The starting design was an antibody Fv directed at a putative pre-16S rRNA nuclease from Burkholderiaceae. All structures and binding effects described here are model predictions, not experimental findings.

Target sequence: MSVAPEREATLLAFDYGEKRIGVAVGNSLTKSARPLVVVQNRNRDYRFAELGKLIGEWKPDALVVGLPMHPDGTPHAMTQQAKRFGNQLNGRFNLPVTWVDERYSSVEAEAGVRSGVARAELLDAEAACIILQQYFEESGLPR

Starting heavy and light chains: VH: EVQLQQSGPELEKPGASVKISCKASGYNFLSYTINWVKQSNGKSLEWIGNIYPLLDTASYNQKFKGRATLTVDKSSSTAYMQLKSLTSEDSAVYYCARFGDNSDAFGYWGQGTTLTVSS VL: DIQMTQSPASLSASVGETVTITCRASKNIDDELAWYQQKQGKSPQLLVYNANNLEEGVPSRFSGSGSGTQFSLKINSLQPEDFGSYYCQHLYIKPFTFGGGTKLEIK

Computed backbone of the complex, before any changes:
Amino acid sequence: MSVAPEREATLLAFDYGEKRIGVAVGNSLTKSARPLVVVQNRNRDYRFAELGKLIGEWKPDALVVGLPMHPDGTPHAMTQQAKRFGNQLNGRFNLPVTWVDERYSSVEAEAGVRSGVARAELLDAEAACIILQQYFEESGLPR
Amino acid sequence: EVQLQQSGPELEKPGASVKISCKASGYNFLSYTINWVKQSNGKSLEWIGNIYPLLDTASYNQKFKGRATLTVDKSSSTAYMQLKSLTSEDSAVYYCARFGDNSDAFGYWGQGTTLTVSS
Amino acid sequence: DIQMTQSPASLSASVGETVTITCRASKNIDDELAWYQQKQGKSPQLLVYNANNLEEGVPSRFSGSGSGTQFSLKINSLQPEDFGSYYCQHLYIKPFTFGGGTKLEIK
């Protein structure tokens, strides 16, 4: 009796911020992730027009959104905004959304910026990449 | 100008199927979901589901899953809703709708299609 | 599913009066609530989005308020063209359910 092959999926992951949205792309089979782009969060129509272009280009099978939390697991000020963002992605693009606890993702990206590299505008995309890497690690564990 | 033009009234017998169309114009059809709404007895509004034309992906209200089928024809910028195994409870006005430019609320509505199911 | 409970189901008022229609969500929906007006034989028309933003072209005598689970639509100084049916709807998470409606009639 054969076992069904694991489904390969392209994912986009998002680090939602009030001013900027970091985007990363990855593959569920290889569990690889890389930073992709930063989208300006000017207004609702602008951000979803830009995100729609990315979705048309990459045709992801699923989406991942970072969920900011305090280190003790209590809600962050941005927690509700990230939940809304994910719901809007689901409603506008009809793609499944998973939220991932976003502890420490921005800290690693900021450390790279403080070393004097001209990558400040990629900080959010690197944070999104960390979010996607965390997603792969969590989804790879037996439940 | 964004316009959603629906097909005309339908009269059907119980057990039949019907397919209602919604032709979009004045915007990029692929970029926005088309939502479908049922209005019963001139009052109750129910969200049936929506379809995202770019990816050809549909979502359904669980109440209508298995009864309604949403499709699109990208070349004609037209969305369709098919209802199968009609009963008198399917008699209603059916609308297509799109999110507004600045909100997720339904800013654009078709004119409605009246379906009458009678013996 | 998130249920939307709208009240009253019907309301009689005179031209010039101020009326308030309410809508309660069974779960938190933040500000993701819309109000629609529907005149007899016509499609619904968007009045308010995100709880308190007037759609372009809607008279300022309409105002929306609320967040979380409790919301209101207020119509100041009713005009003859304001009589009809009103619906709330949440846009928070699918399915996007509607309130039961309020028929506003001339007294």

Residues are numbered sequentially along each chain, and those marked heavy or light belong to the antibody. The Fv sat on a largely helical surface. Heavy Tyr52, Leu54 and Leu55 covered the target's Ile55, Gly56, Lys59, Phe93 and Leu95. Heavy Asp104, light Asp31 and light Glu32 formed salt bridges with a target cluster of Arg44, Arg84 and Arg92, while light Lys94 reached the target's Asn90 and Asn94.

## Step 1: Heavy 104

Relative to the starting design, swapping heavy aspartate 104 to threonine made the predicted interaction far weaker. The aspartate had bridged target Arg44 and Arg92, whereas the variant could not be placed reliably. Neutral threonine presumably could not replace a carboxylate serving two arginines.

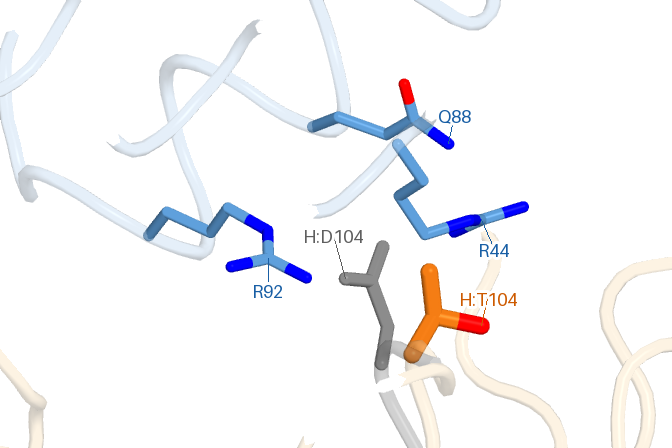
Heavy aspartate 104 to threonine, overlaid on the earlier pose, with the old side chain gray, the new one orange and target Arg44, Gln88 and Arg92 blue. Dashes in these pictures mark polar contacts in a single prediction; the text counts only contacts that most of the models share.

## Step 2: Heavy 51

Heavy isoleucine 51 to leucine was modeled next, and it appeared to impair binding. Both side chains only grazed target Asn94, so the contacts did not explain the loss.

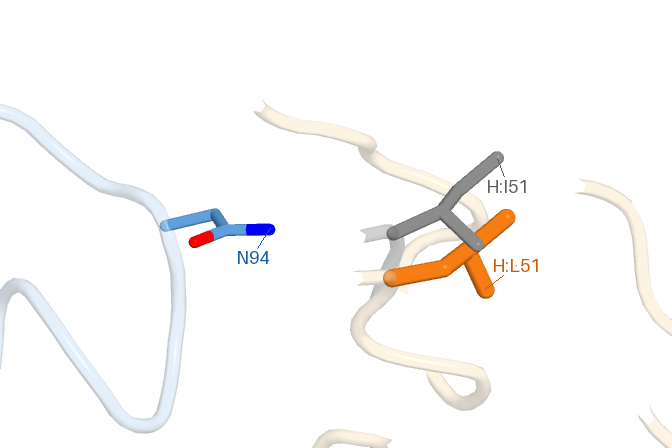
Heavy isoleucine 51 to leucine, with target Asn94.

## Step 3: Heavy 99

The binder was changed by swapping heavy phenylalanine 99 to isoleucine, and predicted binding improved. The ring had packed against target Arg92, which isoleucine scarcely reached. Added contact was therefore not the explanation, although a smaller hydrophobic group may have fitted more easily beside the arginine. This variant became the parent sequence, on which later swaps were made.

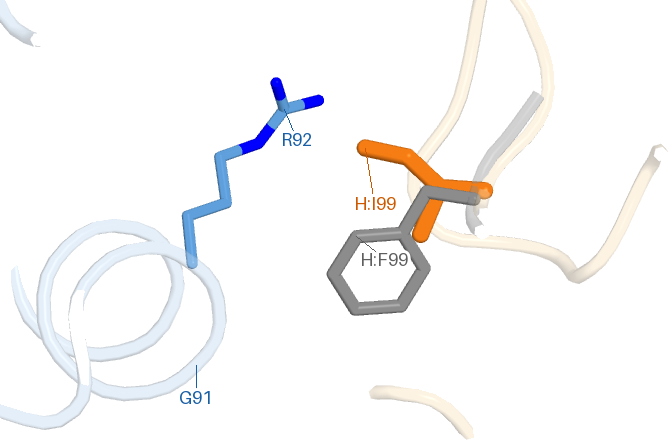
Heavy phenylalanine 99 to isoleucine, with target Gly91 and Arg92.

## Step 4: Heavy 54

With heavy leucine 54 to phenylalanine applied, predicted binding was reduced. Either residue lay against target Gly56, but neighboring heavy Leu55 lost its packing on target Lys59. Glycine leaves a helix surface open to close approach, and the bulkier ring may have fitted there at its neighbor's expense.

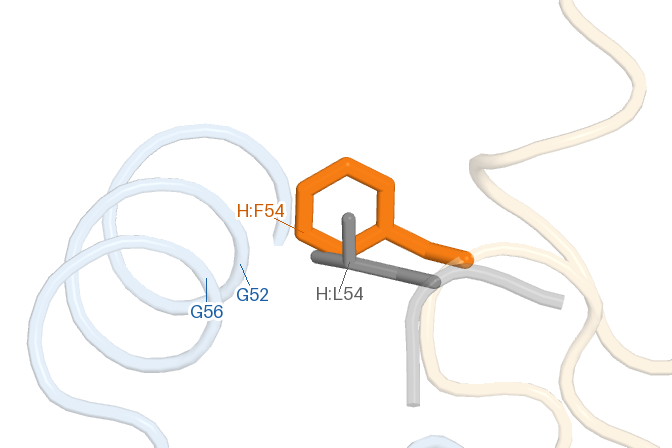
Heavy leucine 54 to phenylalanine, with target Gly52 and Gly56.

## Step 5: Light 30

Relative to the parent sequence, light aspartate 30 to leucine made the modeled interaction stronger. The aspartate, hydrogen-bonded to target Gln80 at the outset, now only brushed target Arg84. Leucine packed against both, probably exploiting the nonpolar stems of these long polar side chains. The swap was kept.

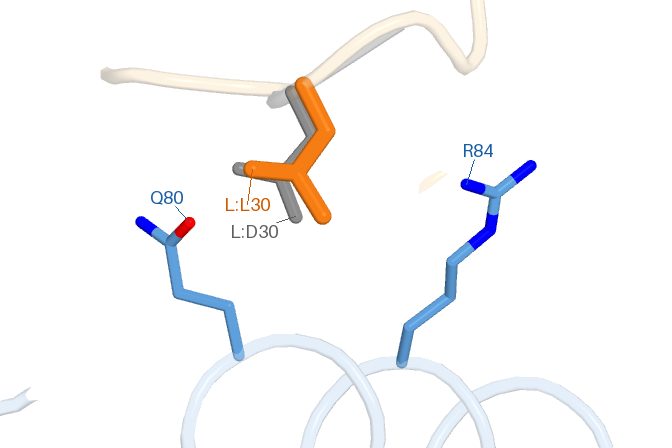
Light aspartate 30 to leucine, with target Gln80 and Arg84.

## Step 6: Heavy 52

In the model, heavy tyrosine 52 to serine appeared to impair binding severely. Tyrosine had packed on target Phe93 and Asn94, while serine retained only Phe93. The Fv shifted, gaining some contacts but losing both salt bridges of heavy Asp104. The ring thus seemed to help seat the whole antibody.

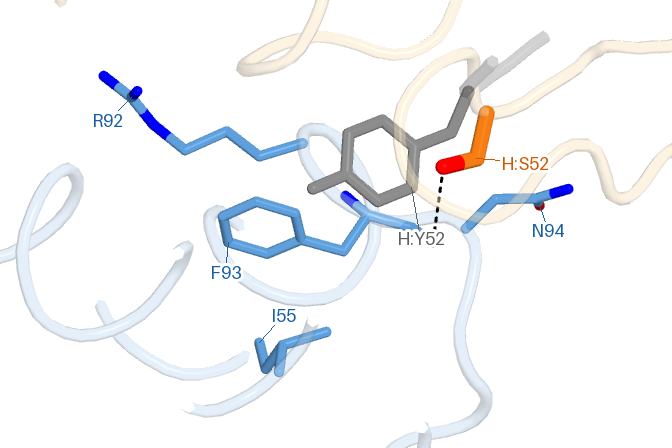
Heavy tyrosine 52 to serine, with target Ile55, Arg92, Phe93 and Asn94.

## Step 7: Light 94

The binder was changed by swapping light lysine 94 to asparagine, and a large predicted impairment followed. Lysine had hydrogen-bonded to target Asn90, including its backbone, and to target Asn94, while packing along target Asn90 and Gly91. No dependable pose emerged for the variant. Asparagine also donates hydrogen bonds, but it probably lacked the necessary reach or charge.

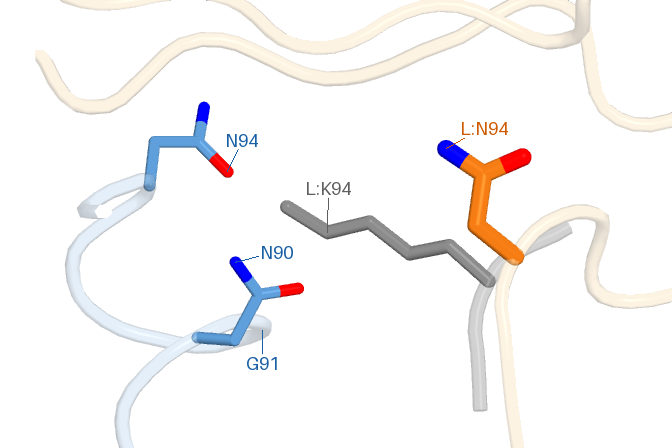
Light lysine 94 to asparagine, overlaid on the earlier pose, with target Asn90, Gly91 and Asn94.

## Step 8: Heavy 31 and 103

With heavy serine 31 to arginine and heavy serine 103 to tyrosine applied, predicted binding was enhanced. Ser31 had made no lasting contact, whereas arginine formed a salt bridge and a backbone hydrogen bond with target Asp45 and packed on target Ala49. Heavy 103 remained marginal to target Arg44 and Arg92. Heavy Ile99 now packed on Arg92, and heavy Asp101 lay against Asp45 despite their like charges. The new salt bridge was a plausible cause, but neither swap was tested alone. Both entered the parent sequence.

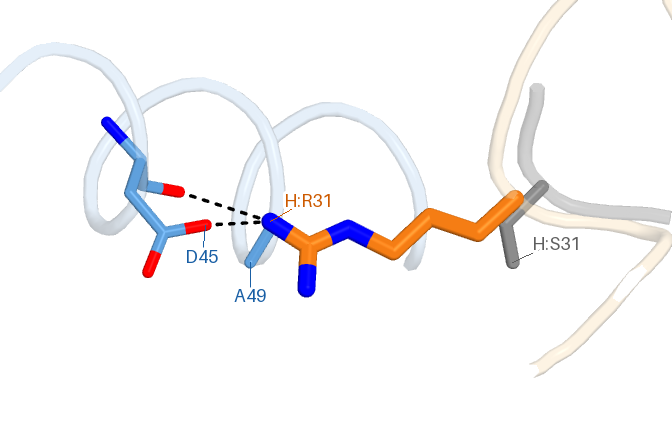
Heavy serine 31 to arginine, with target Asp45 and Ala49.

## Step 9: Heavy 54 and 99

Relative to the parent sequence, heavy leucine 54 to serine with heavy isoleucine 99 to glycine made the predicted interaction much weaker. Their respective packing on target Gly56 and Arg92 disappeared, and contacts with target Asp45 and Arg84 were lost elsewhere. Removing two hydrophobic side chains likely loosened the interface, though their shares could not be separated.

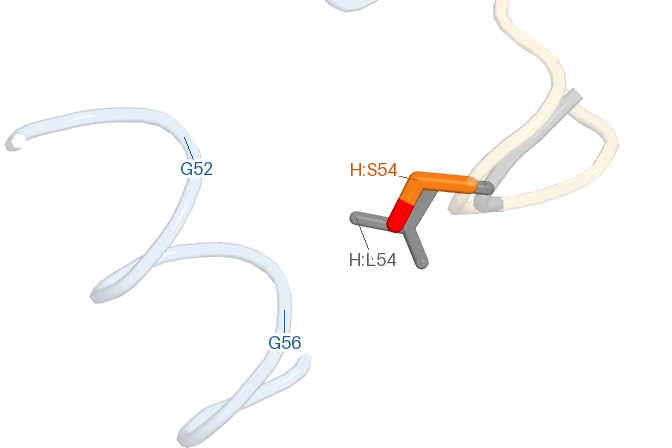
Heavy leucine 54 to serine, with target Gly52 and Gly56.

## Step 10: Heavy 51 and light 96

Heavy isoleucine 51 to leucine was modeled with light phenylalanine 96 to tyrosine, and binding appeared essentially unaffected. Before and after, these positions only skimmed target Asn94 and Gly91, respectively. Heavy Tyr52 gained packing on target Asn94, while light Lys94 lost a hydrogen bond to target Asn90. Why the penalty of step 2 did not recur was unclear, since the parent also differed. Neither swap was kept.

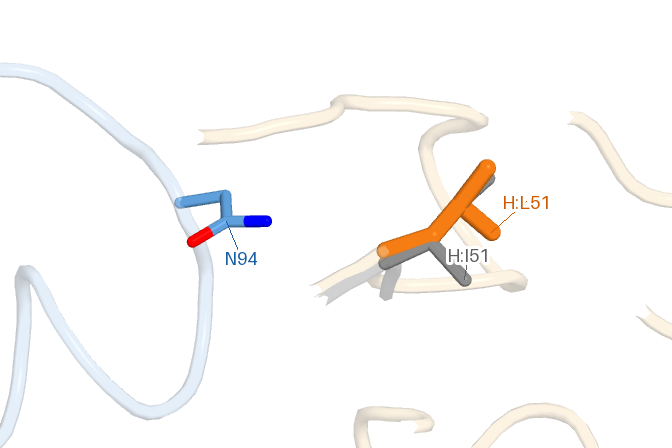
Heavy isoleucine 51 to leucine, with target Asn94.

## Step 11: Heavy 51

Swapping heavy isoleucine 51 to phenylalanine had no net effect on predicted binding. The ring, too, hardly touched target Asn94. Heavy Tyr52 gained packing there, perhaps offsetting hydrogen bonds lost from heavy Asn50 and Thr57 to target Asn94 and Phe93. The parent sequence was retained.

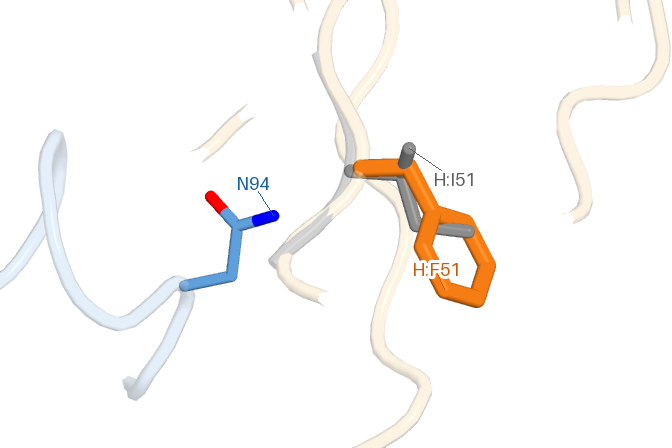
Heavy isoleucine 51 to phenylalanine, with target Asn94.

## Step 12: Heavy 103 and light 32

With heavy tyrosine 103 to aspartate and light glutamate 32 to threonine applied, predicted binding fell sharply. Threonine still packed on target Arg84 but gave up the glutamate's salt bridges to target Arg44 and Arg84. Heavy Asp103, as peripheral as the tyrosine, formed no replacement, and heavy Arg31 lost its hold on target Asp45 and Ala49. The missing salt bridges probably mattered, although neither swap was isolated.

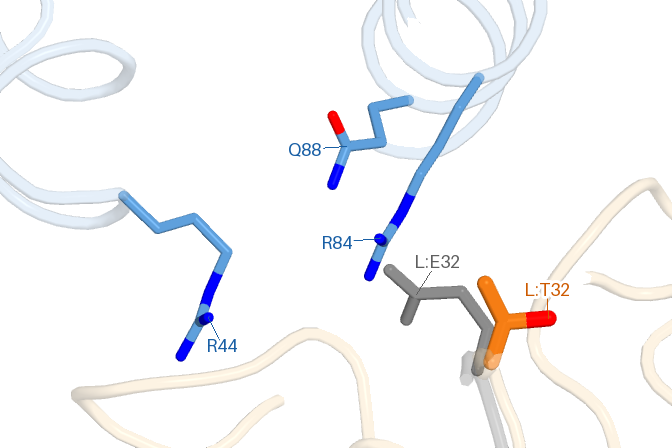
Light glutamate 32 to threonine, with target Arg44, Arg84 and Gln88.

## Step 13: Light 30

Relative to the parent sequence, light leucine 30 to serine made the modeled interaction weaker. Packing on target Gln80 and Arg84 gave way to a hydrogen bond with Arg84, and light Glu32 gained one with target Gln88. Together with step 5, this suggested that the site rewarded nonpolar coverage over small polar groups.

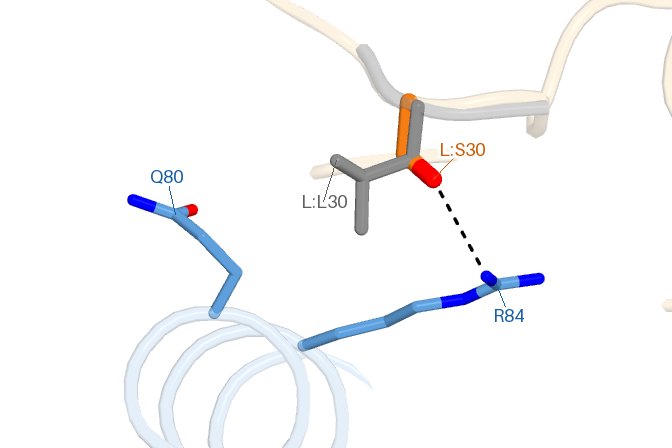
Light leucine 30 to serine, with target Gln80 and Arg84.

## Step 14: Heavy 54 and 103

Heavy leucine 54 to phenylalanine was modeled with heavy tyrosine 103 to lysine, and the pair appeared to impair binding. Heavy 54 still met target Gly56, and heavy 103 stayed at the fringe of target Arg44 and Arg92. Heavy Asn102 gained contacts with target Asn43, Arg44 and Asp45, but heavy Arg31 lost its bonds to Asp45. Phenylalanine had already been unfavorable alone, so the lysine's contribution remained uncertain.

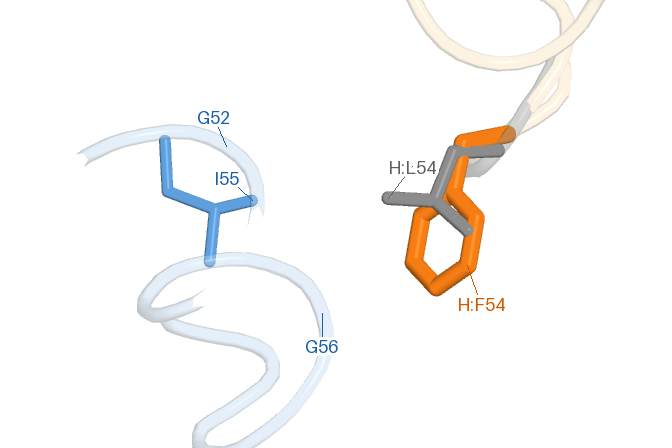
Heavy leucine 54 to phenylalanine, with target Gly52, Ile55 and Gly56.

## Step 15: Heavy 101

The binder was changed by swapping heavy aspartate 101 to lysine, with no net effect on predicted binding. Lysine removed the like-charge pairing with target Asp45 and kept the packing, but formed no salt bridge. The apparent repulsion may therefore have cost little. The swap was not adopted.

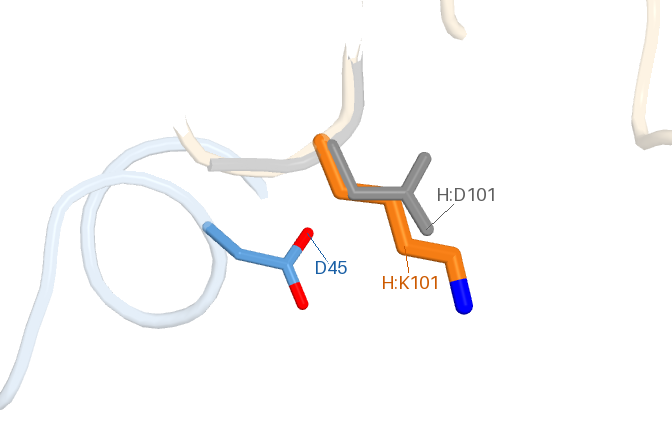
Heavy aspartate 101 to lysine, with target Asp45.

## The final design and what the target favored

The best design was the parent sequence established in step 8, carrying heavy Arg31, Ile99 and Tyr103 and light Leu30. Its interface was modeled with confidence, and its predicted binding was far better than at the start.

Final heavy and light chains: VH: EVQLQQSGPELEKPGASVKISCKASGYNFLRYTINWVKQSNGKSLEWIGNIYPLLDTASYNQKFKGRATLTVDKSSSTAYMQLKSLTSEDSAVYYCARIGDNYDAFGYWGQGTTLTVSS VL: DIQMTQSPASLSASVGETVTITCRASKNILDELAWYQQKQGKSPQLLVYNANNLEEGVPSRFSGSGSGTQFSLKINSLQPEDFGSYYCQHLYIKPFTFGGGTKLEIK

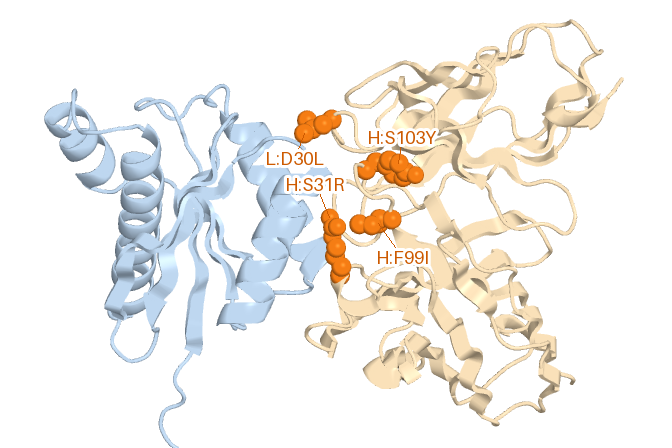
The final complex, with the target pale blue, the antibody pale orange and side chains differing from the start as orange spheres.

The predictions favored carboxylates within reach of the target's arginines, clearly at heavy 104 and probably at light 32. They also favored a long, positive hydrogen-bond donor at light 94 for target Asn90 and Asn94, and an aromatic ring at heavy 52 against target Phe93. Medium-sized aliphatic side chains suited light 30 over target Gln80 and Arg84, heavy 54 over target Gly56, and heavy 99 beside target Arg92. Arginine at heavy 31, facing target Asp45, was favored in combination with heavy Tyr103.

The changes to avoid were short neutral replacements for the charged anchors, very small side chains at the packing sites, and phenylalanine at heavy 54 or 99. Swaps at heavy 51 and charge reversal at heavy 101 offered no predicted gain.